# Fitting an antibody to an arginine-rich site on endoribonuclease L-PSP

A surface that mixes arginines with polar amides and small hydrophobic side chains poses an awkward chemical problem. A binder has to cover the nonpolar parts while compensating every charged or polar group that it separates from water. Here the surface belongs to endoribonuclease L-PSP from Actinomycetes, and the binder is an antibody Fv.

Target sequence: MIVIHTPDAPSHTGPVPQAVEAGGWIYVSALFGAEPHGHAIPADARAEAEQLFANLSAILAAARADLSHVVRVGIVMRDLQRDRPVFNQVWAERFGDHRPARSAIEATDFGRPGENARYLVEVVAFRG

Starting design: VH: QVQLVQSGAEVKKPGASVKVSCKASGYTFTDYFINWMRQAPGQGLEWMGWIDPEDGYTKYADKFQGRVTFTLDTSISTAYMELSRLRSDDTAVYYCARGPTEDDERDYWGQGTLVTVSS VL: DVVMTQSPLSLPVTLGQPASISCRSSQSLQRKNEPAELHWYLQKPGQSPQLLIYKVSNRASGVPDRFSGSGSGTDFTLKISRVEAEDVGVYYCMQTFQSPPTFGQGTKLEIK

Structure prediction before any mutation:
Amino acid sequence: MIVIHTPDAPSHTGPVPQAVEAGGWIYVSALFGAEPHGHAIPADARAEAEQLFANLSAILAAARADLSHVVRVGIVMRDLQRDRPVFNQVWAERFGDHRPARSAIEATDFGRPGENARYLVEVVAFRG
Amino acid sequence: QVQLVQSGAEVKKPGASVKVSCKASGYTFTDYFINWMRQAPGQGLEWMGWIDPEDGYTKYADKFQGRVTFTLDTSISTAYMELSRLRSDDTAVYYCARGPTEDDERDYWGQGTLVTVSS
Amino acid sequence: DVVMTQSPLSLPVTLGQPASISCRSSQSLQRKNEPAELHWYLQKPGQSPQLLIYKVSNRASGVPDRFSGSGSGTDFTLKISRVEAEDVGVYYCMQTFQSPPTFGQGTKLEIK
Repeated sequence: MIVIHTPDAPSHTGPVPQAVEAGGWIYVSALFGAEPHGHAIPADARAEAEQLFANLSAILAAARADLSHVVRVGIVMRDLQRDRPVFNQVWAERFGDHRPARSAIEATDFGRPGENARYLVEVVAFRG
Repeated sequence: QVQLVQSGAEVKKPGASVKVSCKASGYTFTDYFINWMRQAPGQGLEWMGWIDPEDGYTKYADKFQGRVTFTLDTSISTAYMELSRLRSDDTAVYYCARGPTEDDERDYWGQGTLVTVSS
Repeated sequence: DVVMTQSPLSLPVTLGQPASISCRSSQSLQRKNEPAELHWYLQKPGQSPQLLIYKVSNRASGVPDRFSGSGSGTDFTLKISRVEAEDVGVYYCMQTFQSPPTFGQGTKLEIK
């Protein structure tokens, strides 16, 4: 099992890596649209979603993969009615013709560091 | 341009059901919830619930649970509200609406549908 | 459910004069360091409600700057600096902080 790390995505404190790879499968830890160095959540929802995809792309690149390798995304949103349309716009722009499996649910408390976050994603990718 | 157009006024007897339609245009129907509200004559607004066109899931206000059903026909971008076991105090104007989002801080309401329940 | 209480319920105003409408909620409408989820609507005679102010103080697109909102926690105010004839109608506050969304009783603004 290989631990994945990049300075281009938010780091975790404690025992949680950004991702792990085993047998060509990449499991990304819970990921927010936080800025990599200050961990600030962008005030603008589109900017937050864009930062989230930038963080994901950076982590995947450290595992020698990209968004085309994503198999599944589990999404937790703070307010589906309010926050999903913008997220879907960015999703379509970033994934293009690629269609990973997906779910979205609503939750009001992501814990820290997600206190002000609109989006949390859980990602599985396969480089094969 | 975003628009919601509702079906016409209806007169019903107590105990009947009514089904109000709400046809959406000018946006991707499946991306946005549809909320339902009502307003009795001379009275304030009351939220009845929502439907999520992405997956068809619904939430109903407790007051209407068991009497109201929201449905969709996504092929024609239309939402429906059916209220059963009508009573005279269900006489109201019924509205569908798409609420504001982070990228569009406006809401959009249908024109309203008067449902009159009388014997 | 969060109870929203408006005052006054009837508001006759002379053209060109200011108007003020109060809205109080039965519990706080905001997370720490975020604006309250309190919104204002106008329903003009014979029309559907339309959004005026969202999240306490942000004017919706096309709303004149004579409309302003303020408040926090449980107490909120809508002000019209100079009432015009087109401002006639019923004003509602509405919260989206807790499900179900709830409306105030409405304030009917009339020109006297």

All structures and outcomes here are computed predictions, with no laboratory measurement behind them. The prefixes H: and L: mark the binder's heavy and light chains, and unprefixed residues belong to the target. Numbering runs sequentially along each chain, without an antibody scheme. Each step edits the template, meaning the best design so far.

At the start, the heavy chain's binding loops (CDRs) gather around a helical stretch of the target, from Leu80 to Gln89.

## Step 1: H:glutamate 102 to tryptophan

With this tryptophan in place, the target is predicted to be engaged worse than by the template, which stays. In CDR-H3, H:Glu102 lies against Ala45 and Arg82, making a salt bridge and a main-chain hydrogen bond with the arginine, though it is also near the negative Asp83. The variant cannot be placed reliably. Losing the charge pair and adding bulk may outweigh any relief from repulsion.

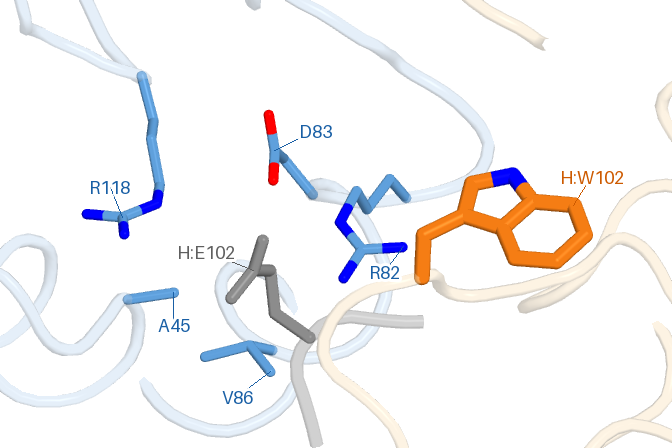
H:glutamate 102 to tryptophan, overlaid on the template's pose, with the old side chain gray, the new one orange, and target Ala45, Arg82 and Asp83 blue. Here and below, any dashes link polar atoms that lie close in one sampled model; some don't hold up in repeat predictions, and the text doesn't count them.

## Step 2: H:tyrosine 57 to glutamine, H:proline 100 to tryptophan, L:proline 101 to tryptophan

Should these edits be adopted, the target is expected to be held more tightly, and all three enter the template. Where H:Pro100 only grazes Arg82, H:Trp100 rests against it, and an aromatic ring is a natural partner for arginine's flat, positive end. In CDR-L3, L:Trp101 just reaches Gln81, whereas the proline has no stable contact. Neither residue at H:57 touches the target consistently.

The H:Glu102 salt bridge disappears, as do the like-charge approaches of L:Arg31 to Arg78 and L:Lys55 to Arg82. The gain cannot be assigned to any one edit.

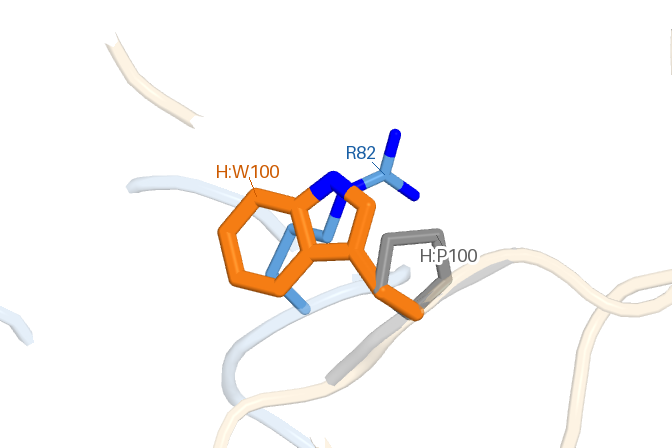
H:proline 100 to tryptophan, beside target Arg82.

## Step 3: H:aspartate 31 to asparagine, H:asparagine 35 to glutamate, H:glutamate 54 to asparagine

The prediction flags this trio as probably far looser than the template, and it is dropped. H:Asp31 only skims the helix, but H:Asn35 hydrogen-bonds to Gln81, and H:Glu54 forms salt bridges with Arg84 and Arg102. No dependable structure emerges for the variant. Neutralizing the arginines' partner could be costly, and so could placing a charge beside Gln81.

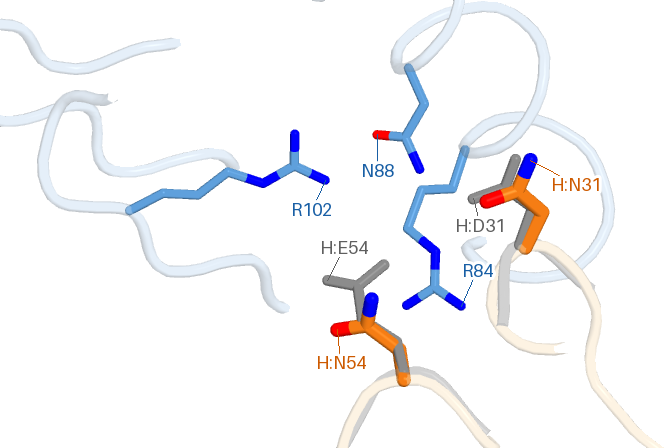
H:glutamate 54 and H:aspartate 31, each to asparagine, overlaid on the template's pose near target Arg84, Asn88 and Arg102.

## Step 4: H:phenylalanine 33 to leucine

The modelled complex bearing this leucine is likely far looser than the template's, so phenylalanine stays. Its ring, in CDR-H1, covers Leu80 and Gln81. Leucine is also hydrophobic but is smaller and branched, so it may fill this space poorly in the present surroundings. The variant's placement is too uncertain to check that idea.

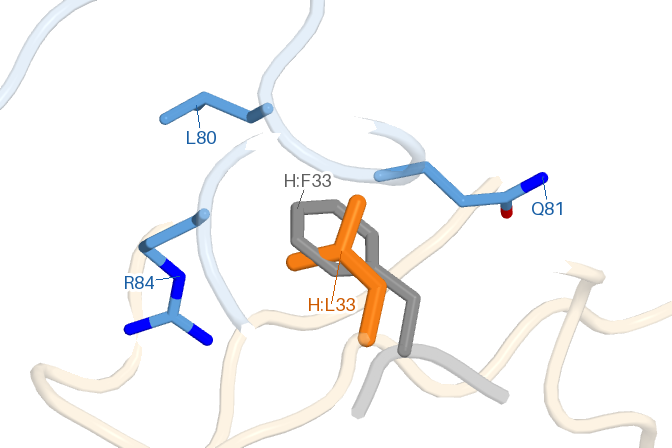
H:phenylalanine 33 to leucine, with target Leu80, Gln81 and Arg84.

## Step 5: L:glutamate 37 to leucine

Introducing this leucine is predicted to lower binding, and the template is unchanged. L:Glu37, in CDR-L1, sits near the similarly charged Asp79, while leucine makes no lasting contact. Removing a repulsion would ordinarily help, so these contacts do not explain the loss.

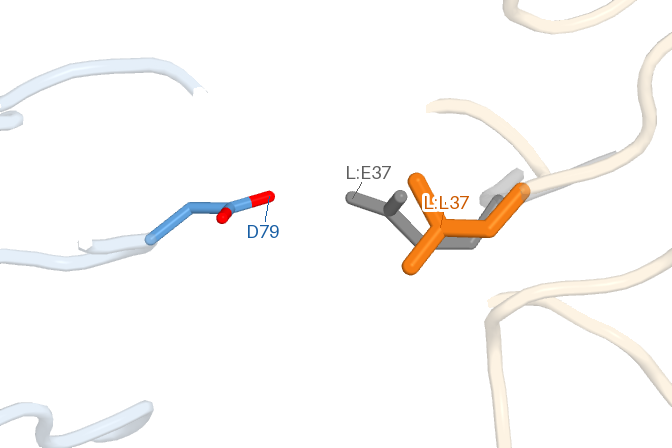
L:glutamate 37 to leucine, with target Asp79.

## Step 6: L:lysine 32 to asparagine

The computed outcome for engagement is essentially no change, and the edit is not kept. L:Lys32 merely brushes Glu115, and asparagine finds no regular partner. Nearby L:Glu34 also stops leaning on Arg78. These CDR-L1 contacts appear to contribute little here.

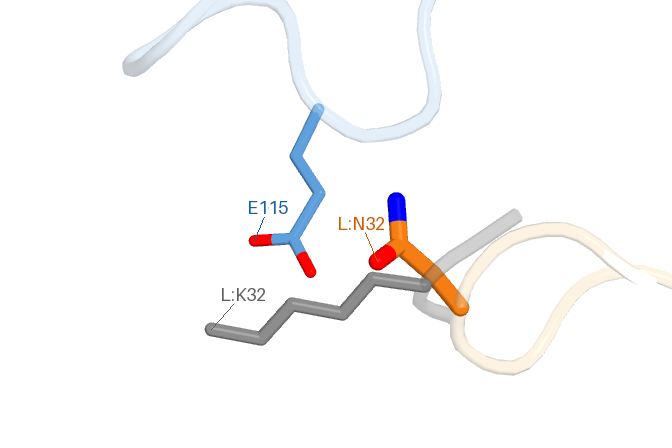
L:lysine 32 to asparagine, with target Glu115.

## Step 7: H:aspartate 31 to asparagine

With this edit alone in place, the target is predicted to be engaged about as well as by the template, which is retained. Faint contacts with Arg84, Pro85 and Asn88 give way to a hydrogen bond with Asn88. The charge seems dispensable, which points to the other edits, or the combination, as the cause of the loss in step 3.

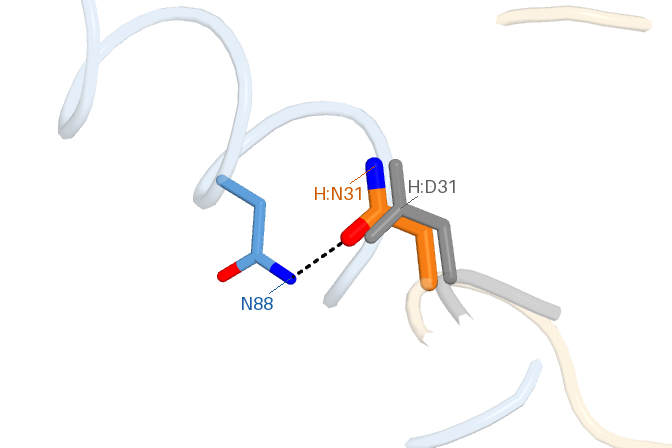
H:aspartate 31 to asparagine, with target Asn88.

## Step 8: H:tyrosine 32 to valine

Should valine be adopted here, the target is expected to be held far more weakly, so tyrosine remains. H:Tyr32 lies against Pro85, and aromatic rings often pair well with proline's ring. The variant has no trustworthy bound arrangement, but a short, branched valine plausibly cannot supply the same surface.

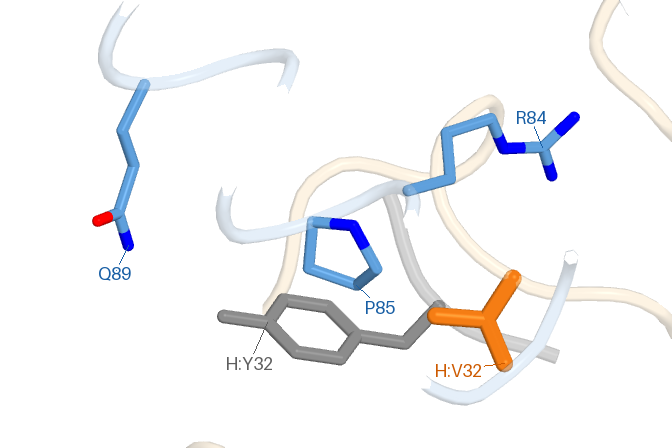
H:tyrosine 32 to valine, with target Arg84, Pro85 and Gln89.

## Step 9: H:glutamate 54 to arginine

This charge reversal is flagged in the prediction as probably far looser than the template, and it is discarded. From CDR-H2, H:Glu54 lies along Arg84 and pairs with both it and Arg102. The model cannot settle on a complex for the variant. A reasonable inference is that arginine turns attraction into repulsion, consistent with the loss in step 3, which also removes this acid.

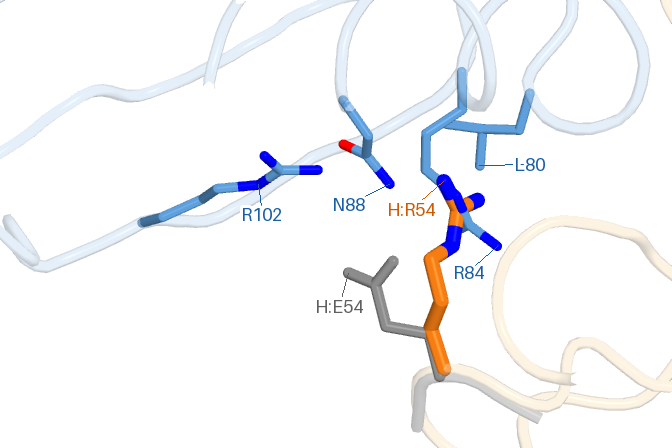
H:glutamate 54 to arginine, overlaid on the template's pose near target Arg84, Asn88 and Arg102.

## Step 10: H:glycine 99 to leucine

The modelled complex bearing H:Leu99 is likely tighter, and this design becomes the template. Glycine has no persistent target contact, while leucine lightly touches Gln81. Elsewhere, H:Asp103 settles against Pro85, and L:Glu34 trades packing against Arg78 for a hydrogen bond to Asn116. L:Arg31 leaves Thr108 and nears the positive Arg78, and L:Asn33 loses its bond to Glu115.

Such scattered changes suggest an indirect benefit, perhaps from leucine filling space or stiffening the base of CDR-H3.

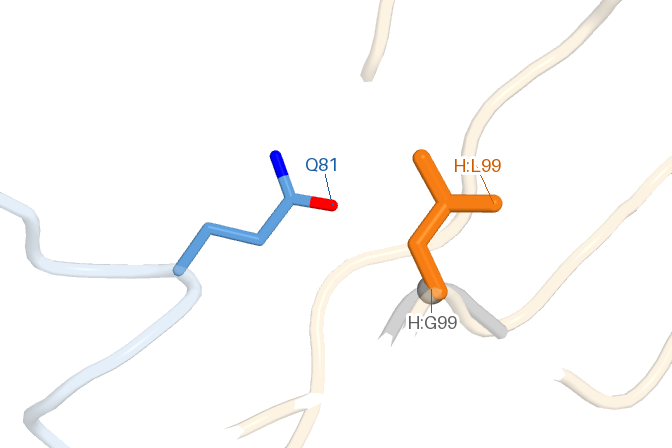
H:glycine 99 to leucine, with target Gln81.

## Step 11: H:phenylalanine 33 to leucine

Introducing this leucine into the current template is predicted to raise binding, and it is carried forward. It covers Leu80 and Gln81 as phenylalanine does. In addition, H:Trp50 now meets Leu80, H:Thr30 makes a backbone hydrogen bond to Arg84, and H:Glu54 bonds to Asn88.

The same edit gives a large predicted loss in step 4, and the two templates differ only at H:99. Possibly H:Leu99 supplies support near Gln81, so that a smaller residue at H:33 can let its neighbours approach the target.

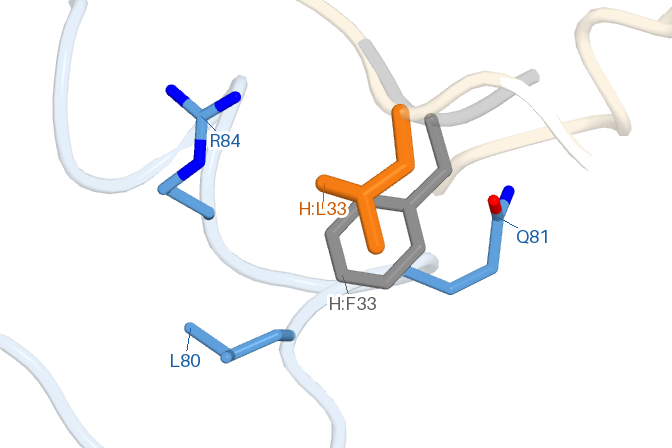
H:phenylalanine 33 to leucine, with target Leu80, Gln81 and Arg84.

## Step 12: H:tryptophan 50 to asparagine, H:tryptophan 100 to glutamine, L:glutamate 37 to tyrosine

The computed outcome of these edits is a large loss of engagement, and none is kept. H:Asn50 gives up the contact with Leu80. H:Gln100 preserves a backbone hydrogen bond to Gln81 but no longer lies against Arg82. L:Glu37 forms a salt bridge with Arg82 in this template, which tyrosine replaces with packing and a hydrogen bond. L:Glu34 also loses its links to Arg78 and Asn116. Reduced nonpolar contact and lost charge pairing may both contribute.

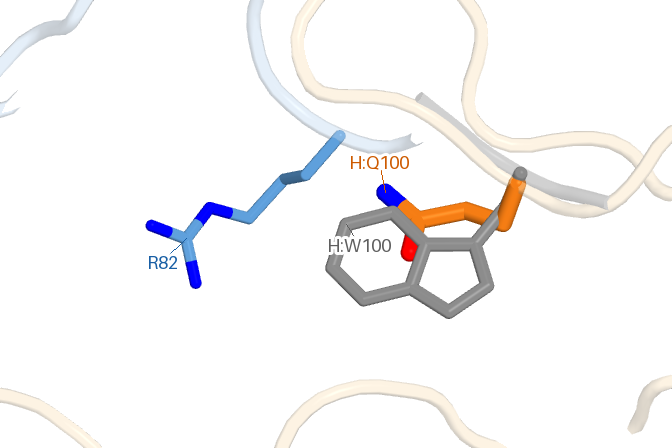
H:tryptophan 100 to glutamine, with target Arg82.

## Step 13: H:tryptophan 50 to tyrosine, H:tryptophan 100 to glutamine, L:glutamate 34 to glutamine

With these edits in place, predicted engagement is worse than with the template, which stands. H:Tyr50 exchanges the Leu80 contact for a hydrogen bond to Glu106, while H:Gln57 moves against Leu80. H:Gln100 again keeps its backbone bond and loses the Arg82 packing. L:Gln34 gives up the Arg78 salt bridge and the Asn116 hydrogen bond, only grazing Asn116 and Arg118.

The loss is milder than in step 12, perhaps because Leu80 stays covered and L:Glu37 remains, but neither step isolates an edit.

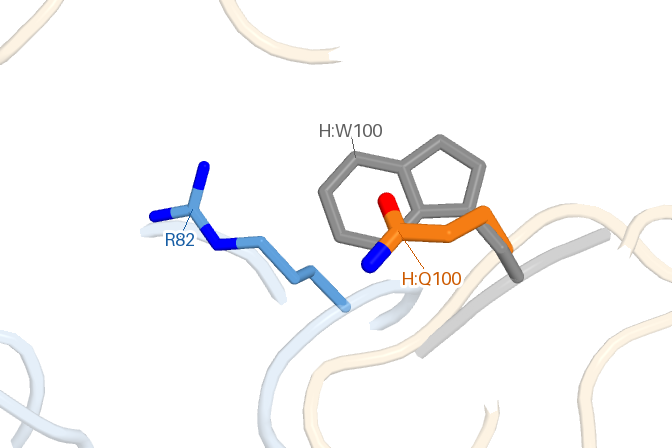
H:tryptophan 100 to glutamine, beside target Arg82.

## Step 14: H:aspartate 103 to tyrosine

Should this tyrosine be adopted, the target is expected to be held far more weakly, so aspartate stays. H:Asp103, in CDR-H3, fits against Val86 and Gln89 and hydrogen-bonds to the latter. Tyrosine keeps Val86 but abandons Gln89, bonding to Asp44 and resting on Arg46. These new contacts apparently cannot replace a compact acid at the helix.

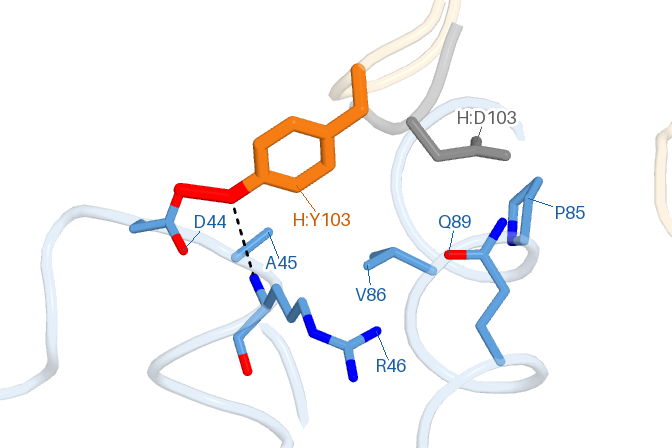
H:aspartate 103 to tyrosine, with target Asp44, Arg46, Val86 and Gln89.

## Step 15: H:asparagine 35 to valine, H:glutamate 54 to serine, H:leucine 99 to phenylalanine

The prediction flags this set as probably far looser than the template, and it is set aside. With no reliable structure for the variant, there are several suspects. Valine cannot reproduce the side-chain bond from H:Asn35 to Gln81, and serine lacks the charge that pairs H:Glu54 with Arg84 and Arg102. Phenylalanine might also disturb the backbone bond that H:Leu99 now makes to Gln81.

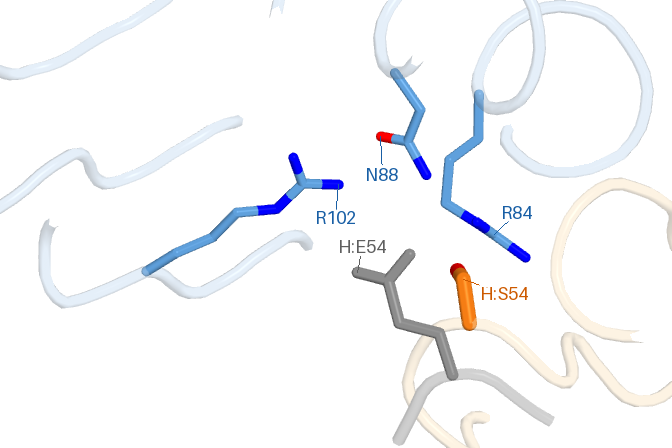
H:glutamate 54 to serine, overlaid on the template's pose near target Arg84, Asn88 and Arg102.

## Step 16: L:glutamate 34 to lysine

The modelled complex bearing this lysine is likely about as tight as the template's, and the edit is not taken up. Glutamate pairs with Arg78 and hydrogen-bonds to Asn116. Lysine loses the salt bridge and approaches the positive Arg118, but lies against Asn116 and bonds to its backbone, while L:Lys32 loses its own bond to that residue. The changes may offset one another, or this loop may simply contribute little at this point.

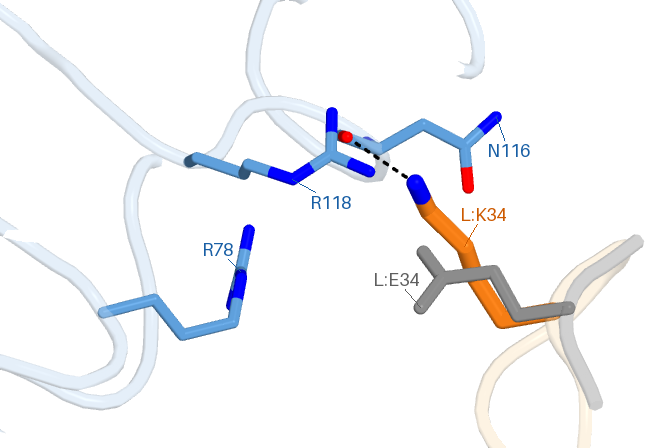
L:glutamate 34 to lysine, with target Arg78, Asn116 and Arg118.

## The resulting design

The best design is the template from step 11, predicted to bind far better than the start and modelled with a confident interface. Its new residues are H:Leu33, H:Gln57, H:Leu99, H:Trp100 and L:Trp101.

Final sequence: VH: QVQLVQSGAEVKKPGASVKVSCKASGYTFTDYLINWMRQAPGQGLEWMGWIDPEDGQTKYADKFQGRVTFTLDTSISTAYMELSRLRSDDTAVYYCARLWTEDDERDYWGQGTLVTVSS VL: DVVMTQSPLSLPVTLGQPASISCRSSQSLQRKNEPAELHWYLQKPGQSPQLLIYKVSNRASGVPDRFSGSGSGTDFTLKISRVEAEDVGVYYCMQTFQSPWTFGQGTKLEIK

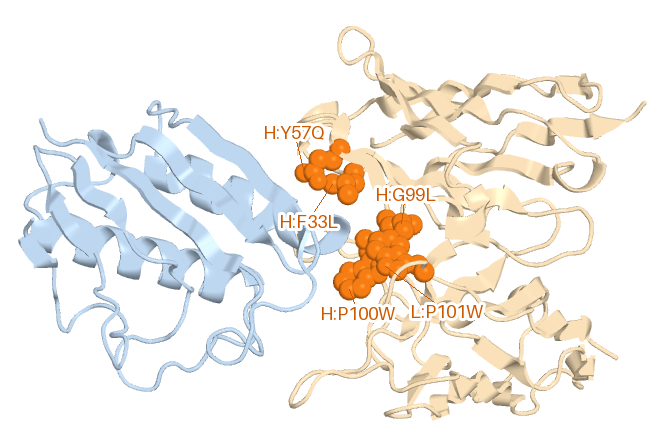
The whole final complex, with the target pale blue, the binder pale orange, and side chains that differ from the start as orange spheres.

## What this target wants from a binder

The predictions favor a heavy chain fitted closely around the Leu80 to Gln89 stretch. Single edits support an acid at H:54 facing Arg84 and Arg102, an aromatic ring at H:32 against Pro85, a small acid at H:103 beside Gln89, and glutamates at H:102 and L:37 near Arg82. They also favor leucine at H:99, and leucine at H:33 over Leu80 and Gln81 once H:Leu99 is present.

Support for H:Trp50 on Leu80, H:Trp100 on Arg82, and H:Asn35 and L:Trp101 at Gln81 comes only from grouped edits and is less certain. H:31, L:32 and L:34 tolerate the polar replacements tried singly.

The predictions argue against a positive charge at H:54, bulky aromatics at H:102 or H:103, and a short side chain at H:32. They also caution against shrinking H:33 without regard to H:99, since the preferred side chain at one depends on the other.